# Mutating an antibody Fv against 5-carboxymethyl-2-hydroxymuconate Delta-isomerase

The target is a bacterial 5-carboxymethyl-2-hydroxymuconate Delta-isomerase.

Target sequence: MPVIITYGVPDDFSEEKLKKLLSNLCGAVQGELRIGVGEVSAFFPRDRIQEGLGEEIIIFVKGFFDKPERTEDIRSHIAKMLVEKTKAFFPKALVECFIEPFNPKQGFRSMPPQ

Starting Fv, with heavy (HC) and light (LC) chains each numbered sequentially: VH: EVQLVQSGAEVKKPGASVKVSCKASGYTFTDYWMYWVRQAPGQGLEWIGEIDPGNGYTNFNEKFKSRATLTVDTSTSTAYLELSSLRSEDTAVYYCARDVNDYYWGQGTLVTVSS VL: DIQMTQSPSSLSASVGDRVTITCKASQNVGNLLAWFQQKPGKAPKGLIYSASTLESGVPSRFSGSGSGTDFTLTISSLQPEDFATYYCQQDYDLTATFGQGTKVEIK

Structure prediction before any mutation:
Amino acid sequence: MPVIITYGVPDDFSEEKLKKLLSNLCGAVQGELRIGVGEVSAFFPRDRIQEGLGEEIIIFVKGFFDKPERTEDIRSHIAKMLVEKTKAFFPKALVECFIEPFNPKQGFRSMPPQ
Amino acid sequence: EVQLVQSGAEVKKPGASVKVSCKASGYTFTDYWMYWVRQAPGQGLEWIGEIDPGNGYTNFNEKFKSRATLTVDTSTSTAYLELSSLRSEDTAVYYCARDVNDYYWGQGTLVTVSS
Amino acid sequence: DIQMTQSPSSLSASVGDRVTITCKASQNVGNLLAWFQQKPGKAPKGLIYSASTLESGVPSRFSGSGSGTDFTLTISSLQPEDFATYYCQQDYDLTATFGQGTKVEIK
């Protein structure tokens, strides 16, 4: 299950705009991978301290299961899409996205609540 | 209560420009994207573009990109659409709309372009 | 640009009928699809967003389904106030596009 983690969003950014960005990022992954709404999670962690290249936003896609159809080209395309969608909300920021293939045999999930 | 109130009808000649205003109230203006959409008589809805009032960033339908300008005045909570080099096919009702989960639309502004 | 094609372009139905309108995208748009209702001389009104979520105050006789490229708006029991033109809209890329509309008329 892909998990989108986006660092660097300012604490005072509009919650309503953030909801739109959340929907756009999740929708892009769902659309490109042809997976359902409940099959993508996303988070915007708050930073206590950051250092870097000025205004910057960094996106990780974790738990991206390594499958034959999920080629390097597909990962690159998704990364570009997530950067472009994020750049629309932060036009002056440096935006990067990193996607690594994940071996599902190295993961585990608890049972859903009853 | 959320309201979007647009400026009044305009009559223009070909080659002129028009500027339609959209005054927002009942919500935090900079928290939401603003859409612009038009509808020619007897035709469907056509998306023109959108603006983020918080930072001025815009996205446009390629058809309008060279002629349309979207701006905001955050001190008056007002969005503007300016369309230049008007043609008769630009005759339409122009709408502003607040984007996201529950859409709110302005009442529309008729722009008539005739020689 | 992503093109949205609605079917049918118009239909006639009676009060109480089940009405189905379809919308096809030229490429995958996930679930980032909305439905709007417009009555003559009025601004459009939002009905459904994210393909299947009803907007506030929309009657439960309206429902949306689909994902990817094929989407459906259903009115389970047509009412007199439902005679209108219906539009789909995608919001998947940095531009948005509407379908050409479907006019629902009383028989």
């Amino acid at each position: 299950m892909p998990v989108i983690i986006t660092y660097g969003v300012p604490d005072d950014f509009s919650e309503e705009k953030l909801k739109k960005l959340l929907s756009n990022l999740c929708g892009a992954v769902q659309g490109e991978l042809r997976i359902g709404v409940g099959e993508v999670s996303a988070f915007f962690p708050r930073d206590r301290i950051q250092e870097g290249l000025g205004e910057e936003i960094i996106i990780f896609v974790k738990g991206f299961f390594d499958k034959p159809e999920r080629t390097e080209d597909i990962r690159s395309h998704i990364a570009k899409m997530l950067v472009e969608k994020t750049k629309a909300f932060f036009p002056k920021a440096l935006v990067e996205c990193f996607i690594e293939p994940f071996n599902p045999k190295q993961g585990f999930r608890s049972m859903p609540p009853q | 209560e959320v309201q979007l109130v647009q400026s009044g009808a305009e009559v223009k000649k070909p080659g002129a420009s028009v500027k339609v205003s959209c005054k927002a109230s009942g919500y935090t203006f900079t928290d939401y994207w603003m859409y612009w959409v038009r509808q020619a008589p007897g035709q469907g809805l056509e998306w023109i573009g959108e603006i983020d009032p918080g930072n001025g960033y815009t996205n446009f339908n390629e058809k309008f990109k060279s002629r349309a300008t979207l701006t905001v005045d955050t001190s008056t909570s007002t969005a503007y659409l300016e369309l230049s080099s008007l043609r008769s096919e630009d005759t339409a009702v122009y709408y502003c709309a607040r984007d996201v989960n529950d859409y709110y639309w302005g009442q529309g502004t008729l722009v008539t372009v005739s020689s | 640009d992503i093109q949205m094609t609605q079917s049918p372009s118009s239909l006639s139905a009676s009060v109480g009928d089940r009405v189905t309108i379809t919308c096809k995208a030229s490429q995958n748009v996930g679930n980032l699809l909305a439905w709007f209702q417009q009555k003559p001389g009025k601004a459009p009104k939002g009905l459904i967003y994210s393909a299947s979520t009803l907007e506030s105050g929309v009657p439960s006789r309206f429902s949306g389904s689909g994902s990817g490229t094929d989407f459906t708006l259903t009115i389970s029991s047509l009412q007199p106030e439902d005679f209108a033109t219906y539009y789909c809209q995608q919001d998947y890329d940095l531009t948005a596009t509407f379908g050409q509309g479907t006019k629902v008329e009383i028989k």

None of these binders has been made or tested; all structures and binding effects are computed predictions.

## LC N31D + Y92I

What happens with an acid in CDR-L1 and an aliphatic side chain in CDR-L3?

Prediction: This candidate binds more weakly than the starting design, which remains the current lead. LC Asn31 only grazes target Gln30 and Val37. LC Tyr92 does much more, packing against target Ala28 and Met81 and hydrogen bonding to Glu32 and, through its own backbone, to Lys85. Isoleucine lacks both ring and hydroxyl, making it the likelier cause, but the candidate has no reliable pose to confirm this.

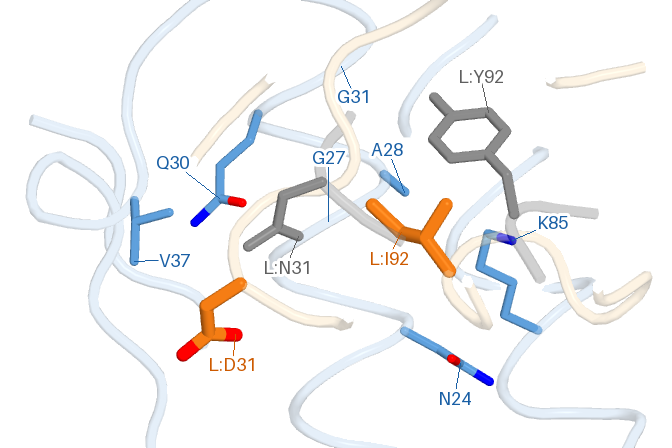
LC Y92I + N31D near target Ala28, Gln30, Val37 and Lys85, with old side chains gray, new ones orange and target residues blue. Dashes in these pictures mark polar contacts in a single prediction; the text counts only contacts that most of the models share.

## HC T30M + LC N31T

How do methionine in CDR-H1 and threonine in CDR-L1 compare?

Prediction: Computed binding is essentially unchanged, and neither mutation is kept. HC Met30 retains the backbone hydrogen bond that threonine makes to target Lys17, an interaction that needs no particular side chain. LC Thr31 hydrogen bonds to target Gln30 and packs on Val37, yet these closer contacts bring no net gain.

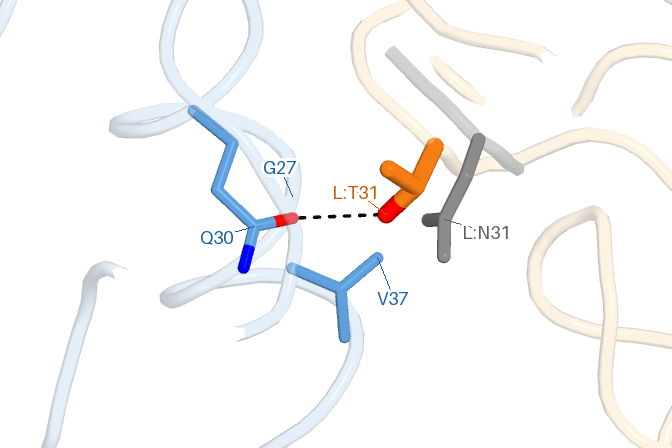
LC N31T beside target Gly27, Gln30 and Val37.

## HC D52W

Can tryptophan stand in for an aspartate in CDR-H2?

Prediction: The mutation is expected to reduce affinity and is dropped. HC Asp52 lies against target Lys17 and forms a salt bridge with it. Tryptophan removes the complementary charge and adds considerable bulk. No dependable pose emerges, so either could be responsible.

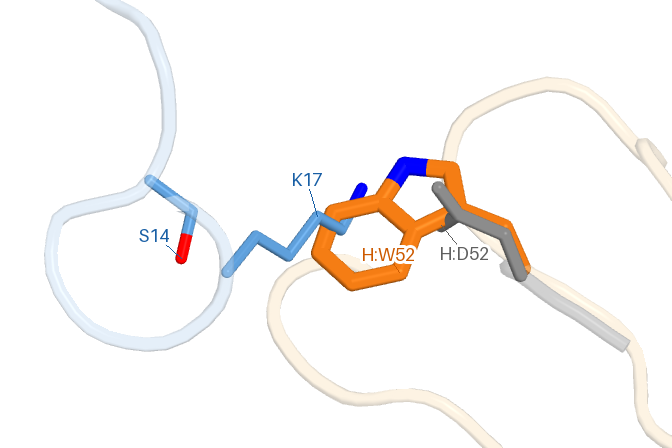
HC D52W, overlaid on the earlier design's pose, near target Ser14 and Lys17.

## HC D31T + D52K

What if aspartates in CDR-H1 and CDR-H2 become threonine and lysine?

Prediction: The pair underperforms the current lead in silico and is set aside. HC Asp31 packs on target Ser14 and hydrogen bonds to it through both backbone and side chain. HC Lys52 would bring a positive charge toward target Lys17, plausibly exchanging attraction for repulsion. The pose is uncertain, and the threonine's share is unknown.

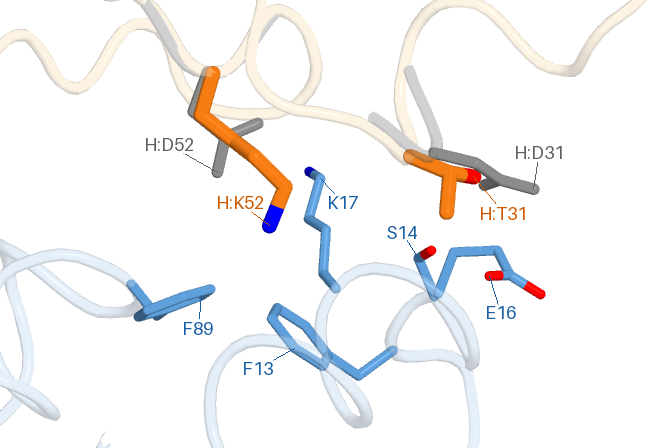
HC D31T + D52K, overlaid on the earlier design's pose, near target Ser14, Glu16 and Lys17.

## HC W33F + LC L32Q

What follows from a smaller aromatic in CDR-H1 and a polar side chain in CDR-L1?

Prediction: This candidate is predicted to bind more tightly and becomes the current lead. HC Phe33 keeps tryptophan's packing on target Phe89 but gives up that on Lys20. LC Gln32 still rests on target Gly27, as leucine does, while its amide adds hydrogen bonds to Ser23 and Asn24. Glutamine thus seems suited to this polar stretch of helix.

Elsewhere, target Lys20 switches its salt bridge from HC Glu50 to LC Asp91, LC Tyr92 gains packing on target Gly31, and LC Leu94 settles against target Lys85. Neither mutation can be credited alone.

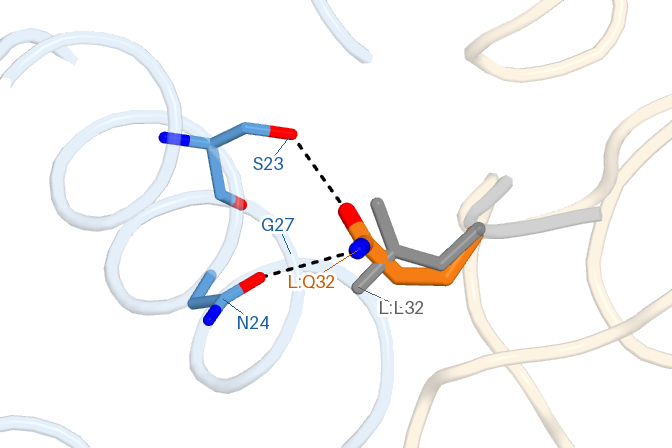
LC L32Q beside target Ser23, Asn24 and Gly27.

## HC Y57N

Does exchanging a CDR-H2 ring for a small amide matter?

Prediction: Modelled affinity stays about level, so tyrosine remains. HC Tyr57 packs on target Ala88 and Pro91. Asparagine keeps the Pro91 contact and hydrogen bonds to the Ala88 backbone, while LC Tyr92 loses its packing on target Gly31. Gains and losses appear to cancel.

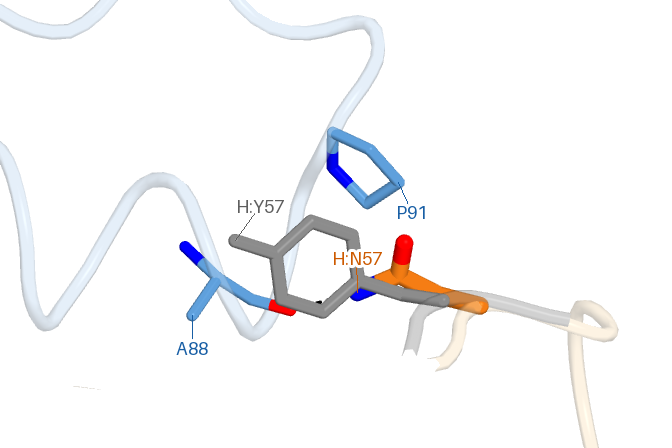
HC Y57N beside target Ala88 and Pro91.

## HC Y57W

What about a larger ring at the same position?

Prediction: There is no appreciable change in predicted binding, and the current lead stands. HC Trp57 covers the same target residues as tyrosine, Ala88 and Pro91, and LC Leu94 slips off target Lys85. The extra aromatic surface apparently finds no new partner.

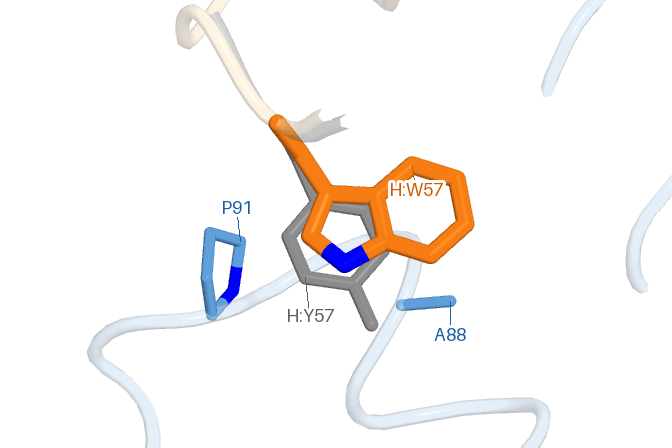
HC Y57W beside target Ala88 and Pro91.

## HC Y103A + LC Y92R

Can tyrosines in CDR-H3 and CDR-L3 give way to alanine and arginine?

Prediction: Predicted binding is reduced, and both tyrosines stay. HC Tyr103 only brushes target Lys20, whereas LC Tyr92 sits against target Ala28, Gly31 and Met81. Arginine might pair with target Glu32, but probably fits that nonpolar patch less well than a ring. Without a trustworthy pose, a structural role for HC Tyr103 also remains possible.

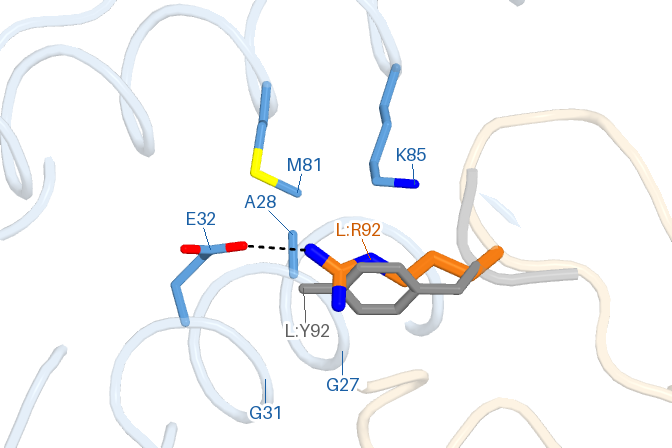
LC Y92R among target Ala28, Gly31, Glu32, Met81 and Lys85.

## HC F33V + N55L

How do aliphatic side chains fare at these CDR-H1 and CDR-H2 positions?

Prediction: The candidate is predicted to bind far more weakly and is discarded. In the current lead, HC Phe33 packs on target Phe89, while HC Asn55 hydrogen bonds to that residue's backbone and touches target Pro91. Valine may be too short to replace the ring, and leucine's side chain cannot hydrogen bond. The new contacts cannot be modelled reliably.

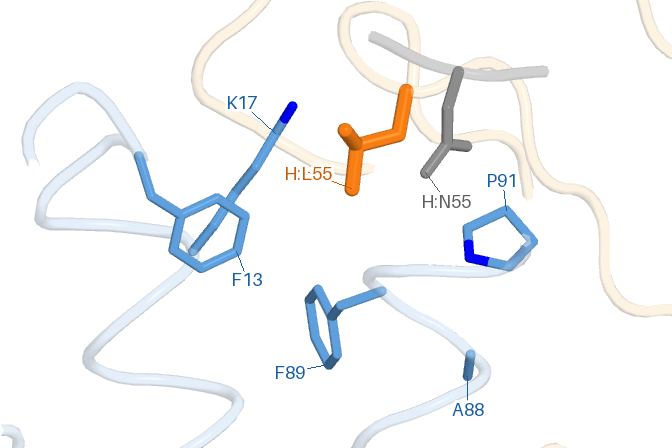
HC N55L near target Ala88, Phe89 and Pro91.

## HC N55M + LC Q32T

What if amides in CDR-H2 and CDR-L1 become methionine and threonine?

Prediction: These mutations are expected to reduce affinity, and neither carries forward. HC Met55 lacks asparagine's hydrogen-bond donor for the target Phe89 backbone. LC Thr32 is polar but may not reach target Ser23 and Asn24 as glutamine does. Either loss could matter, and no convincing pose distinguishes them.

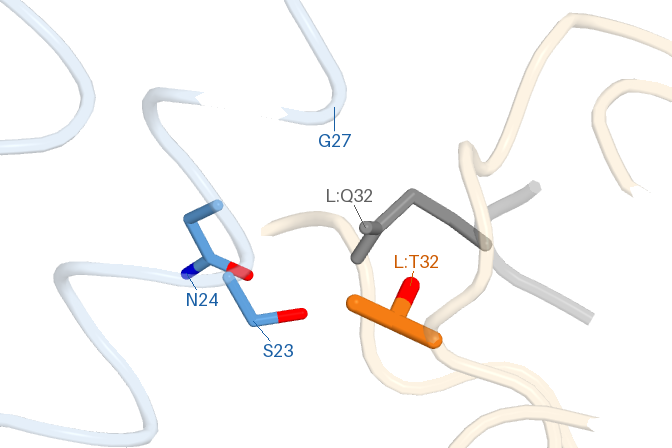
LC Q32T near target Ser23, Asn24 and Gly27.

## LC L94Q

Does a leucine-to-glutamine mutation in CDR-L3 make a difference?

Prediction: Predicted binding is about the same, so leucine stays. LC Leu94 packs against target Lys85, whereas glutamine only skims Glu84 and Lys85. Meanwhile, HC Glu50 regains its salt bridge to target Lys20. Either that compensates or the leucine contact contributes little.

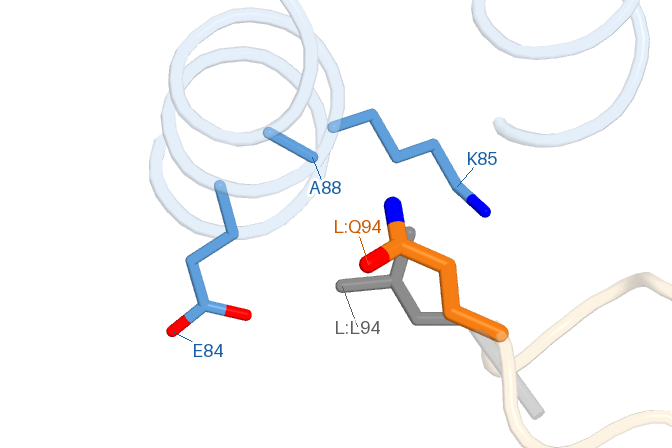
LC L94Q near target Glu84, Lys85 and Ala88.

## HC F33V + LC D93R

What does the CDR-H1 valine do alongside a charge reversal in CDR-L3?

Prediction: This combination underperforms in silico, leaving the current lead in place. HC Val33 again removes the ring that meets target Phe89. LC Asp93 makes only glancing contact with target Lys85, but arginine there could be repelled by the lysine. Both explanations are tentative because the pose is unresolved.

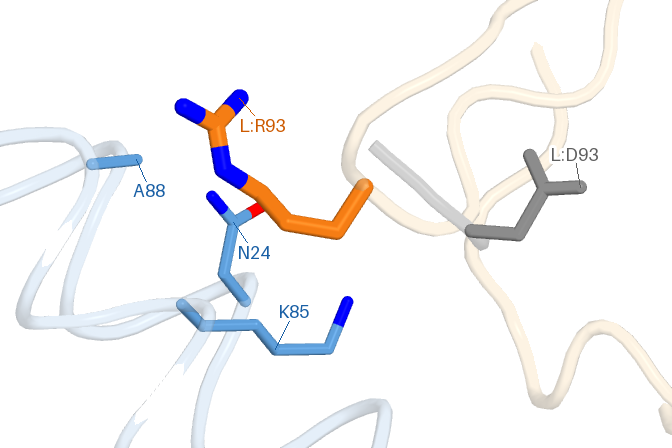
LC D93R near target Asn24, Lys85 and Ala88.

## HC D102E

Does lengthening an acid in CDR-H3 change anything?

Prediction: Computed affinity holds roughly steady, and the mutation is not adopted. Neither aspartate nor glutamate at HC position 102 contacts the target consistently, which fits the neutral result. LC Leu94 loses its packing on target Lys85, again without evident cost.

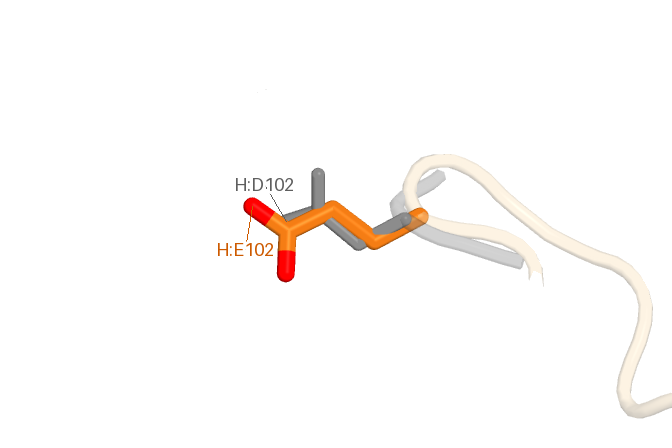
HC D102E, with no target residue close enough to draw.

## HC D31F + LC Q32E

What comes of an aromatic in CDR-H1 and an acid in CDR-L1?

Prediction: Predicted binding is sharply reduced, and the pair is rejected. HC Phe31 would put a bulky ring where aspartate fits against target Ser14. LC Glu32 keeps glutamine's shape but loses its hydrogen-bond donor and brings a charge toward target Ser23 and Asn24. Either could disrupt the fit, though the model offers no reliable pose to examine.

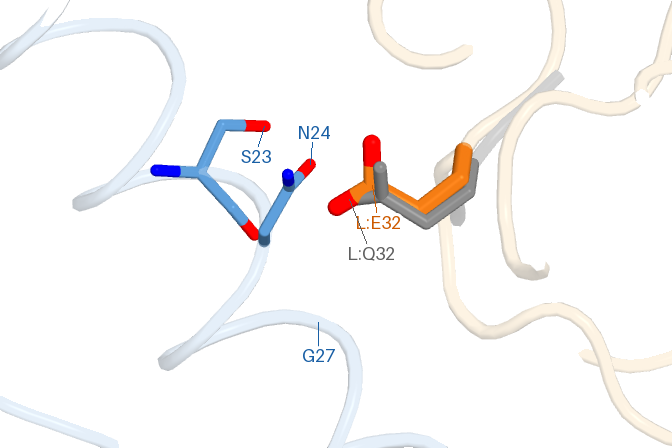
LC Q32E, overlaid on the earlier design's pose, near target Ser23, Asn24 and Gly27.

## HC D99G + LC D93S

What happens when CDR-H3 and CDR-L3 each lose an aspartate?

Prediction: The candidate outperforms the current lead in silico and replaces it. HC Gly99 gives up aspartate's salt bridge to target Lys20, and LC Ser93 just grazes target Lys85, as before. HC Asn55 loses its contacts with target Phe89 and Pro91, while HC Tyr57 shifts from target Ala88 toward Lys92.

These contacts do not explain the gain. Perhaps target Lys20, which pairs with LC Asp91, has little need of another acid, but neither mutation is examined alone.

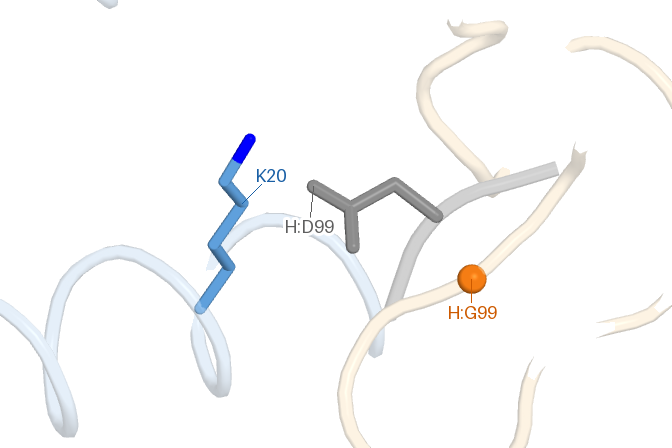
HC D99G near target Lys20.

## HC D52G + LC Y92L

Can glycine in CDR-H2 and leucine in CDR-L3 do the work of aspartate and tyrosine?

Prediction: Affinity is expected to fall steeply, so neither mutation is retained. HC Gly52 cannot form the salt bridge to target Lys17. LC Leu92 remains hydrophobic but has no hydroxyl for target Glu32 and no flat ring for Ala28, Gly31 and Met81. The pose is uncertain, though the result agrees with the earlier replacements at both positions.

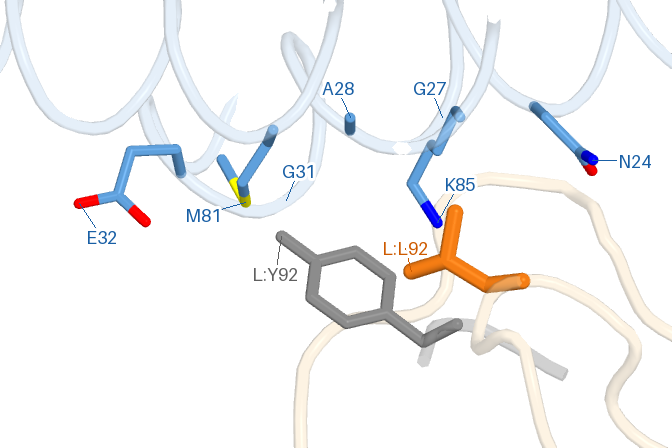
LC Y92L among target Ala28, Gly31, Glu32, Met81 and Lys85.

## LC A96P

How does the Fv respond to a proline in CDR-L3?

Prediction: Predicted binding is improved, and this candidate becomes the current lead. Neither alanine nor proline at LC position 96 makes steady contact with the target, so direct interactions offer no explanation. Proline restricts the backbone and may help hold the loop carrying LC Asp91 and Tyr92 in a suitable shape.

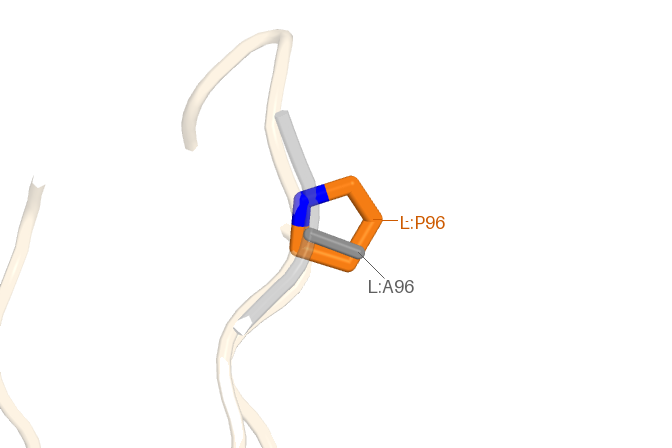
LC A96P, with no target residue near enough to show.

## HC Y57N

What does this CDR-H2 asparagine do in the current lead?

Prediction: The candidate is predicted to bind much more tightly and takes over as the current lead. HC Tyr57 packs on target Pro91 and Lys92; asparagine keeps Pro91 and hydrogen bonds to the Ala88 backbone. HC Asn59 now bonds to that backbone too, HC Phe33 gains packing on target Lys20, and LC Asn31 hydrogen bonds to target Gln30.

The same mutation is neutral before HC D99G and LC D93S + A96P are introduced, so its value depends on its background. With tyrosine already shifted off target Ala88, the smaller amide may let the Fv settle more closely.

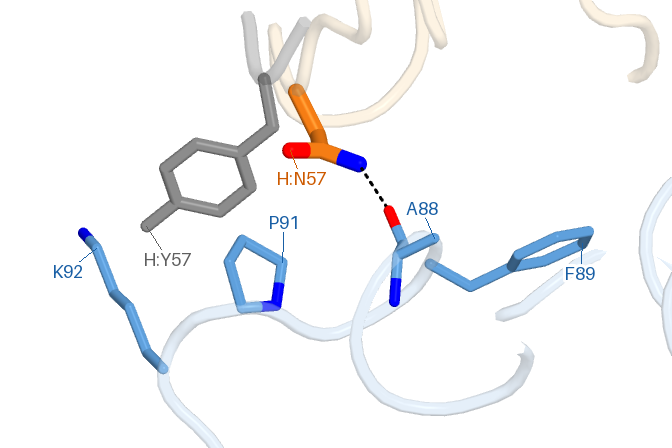
HC Y57N beside target Ala88, Phe89, Pro91 and Lys92.

## What does this target want from a binder?

The best design carries HC W33F + Y57N + D99G and LC L32Q + D93S + A96P. Its interface is modelled with confidence, and it is predicted to bind far more tightly than the starting Fv.

Final sequence: VH: EVQLVQSGAEVKKPGASVKVSCKASGYTFTDYFMYWVRQAPGQGLEWIGEIDPGNGNTNFNEKFKSRATLTVDTSTSTAYLELSSLRSEDTAVYYCARGVNDYYWGQGTLVTVSS VL: DIQMTQSPSSLSASVGDRVTITCKASQNVGNQLAWFQQKPGKAPKGLIYSASTLESGVPSRFSGSGSGTDFTLTISSLQPEDFATYYCQQDYSLTPTFGQGTKVEIK

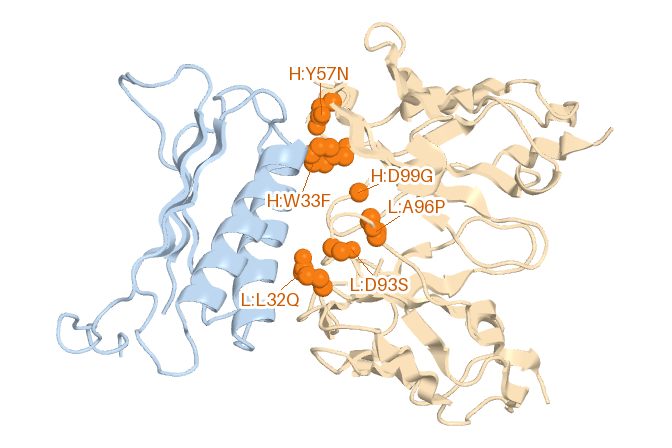
The whole final complex, with the target pale blue, the binder pale orange and side chains that differ from the start as orange spheres.

The predictions favor an acid facing each of two helical target lysines: HC Asp52 for Lys17 and LC Asp91 for Lys20. They also favor well-placed aromatic rings. HC Phe33 packs on target Phe13, Lys17, Lys20 and Phe89, while LC Tyr92 covers target Gly27, Ala28, Gly31 and Met81 and hydrogen bonds to Glu32.

Amides suit the polar sites, with LC Gln32 at target Ser23, LC Asn31 at target Gln30, and HC Asn57 and Asn59 at the target Ala88 backbone. Proline is favored at LC position 96, apparently for loop shape. HC positions 30 and 102 and LC position 94 tolerate the mutations tried.

The predictions argue most directly against replacing HC Asp52. They also discourage replacing LC Tyr92 or HC Asp31, shrinking HC Phe33 to valine, shortening or charging LC Gln32, and placing positive charges near the target's lysines, although that evidence comes from paired mutations. An additional salt bridge or a larger ring does not guarantee better predicted binding, and a neutral mutation can be worth revisiting once the rest of the binder has changed.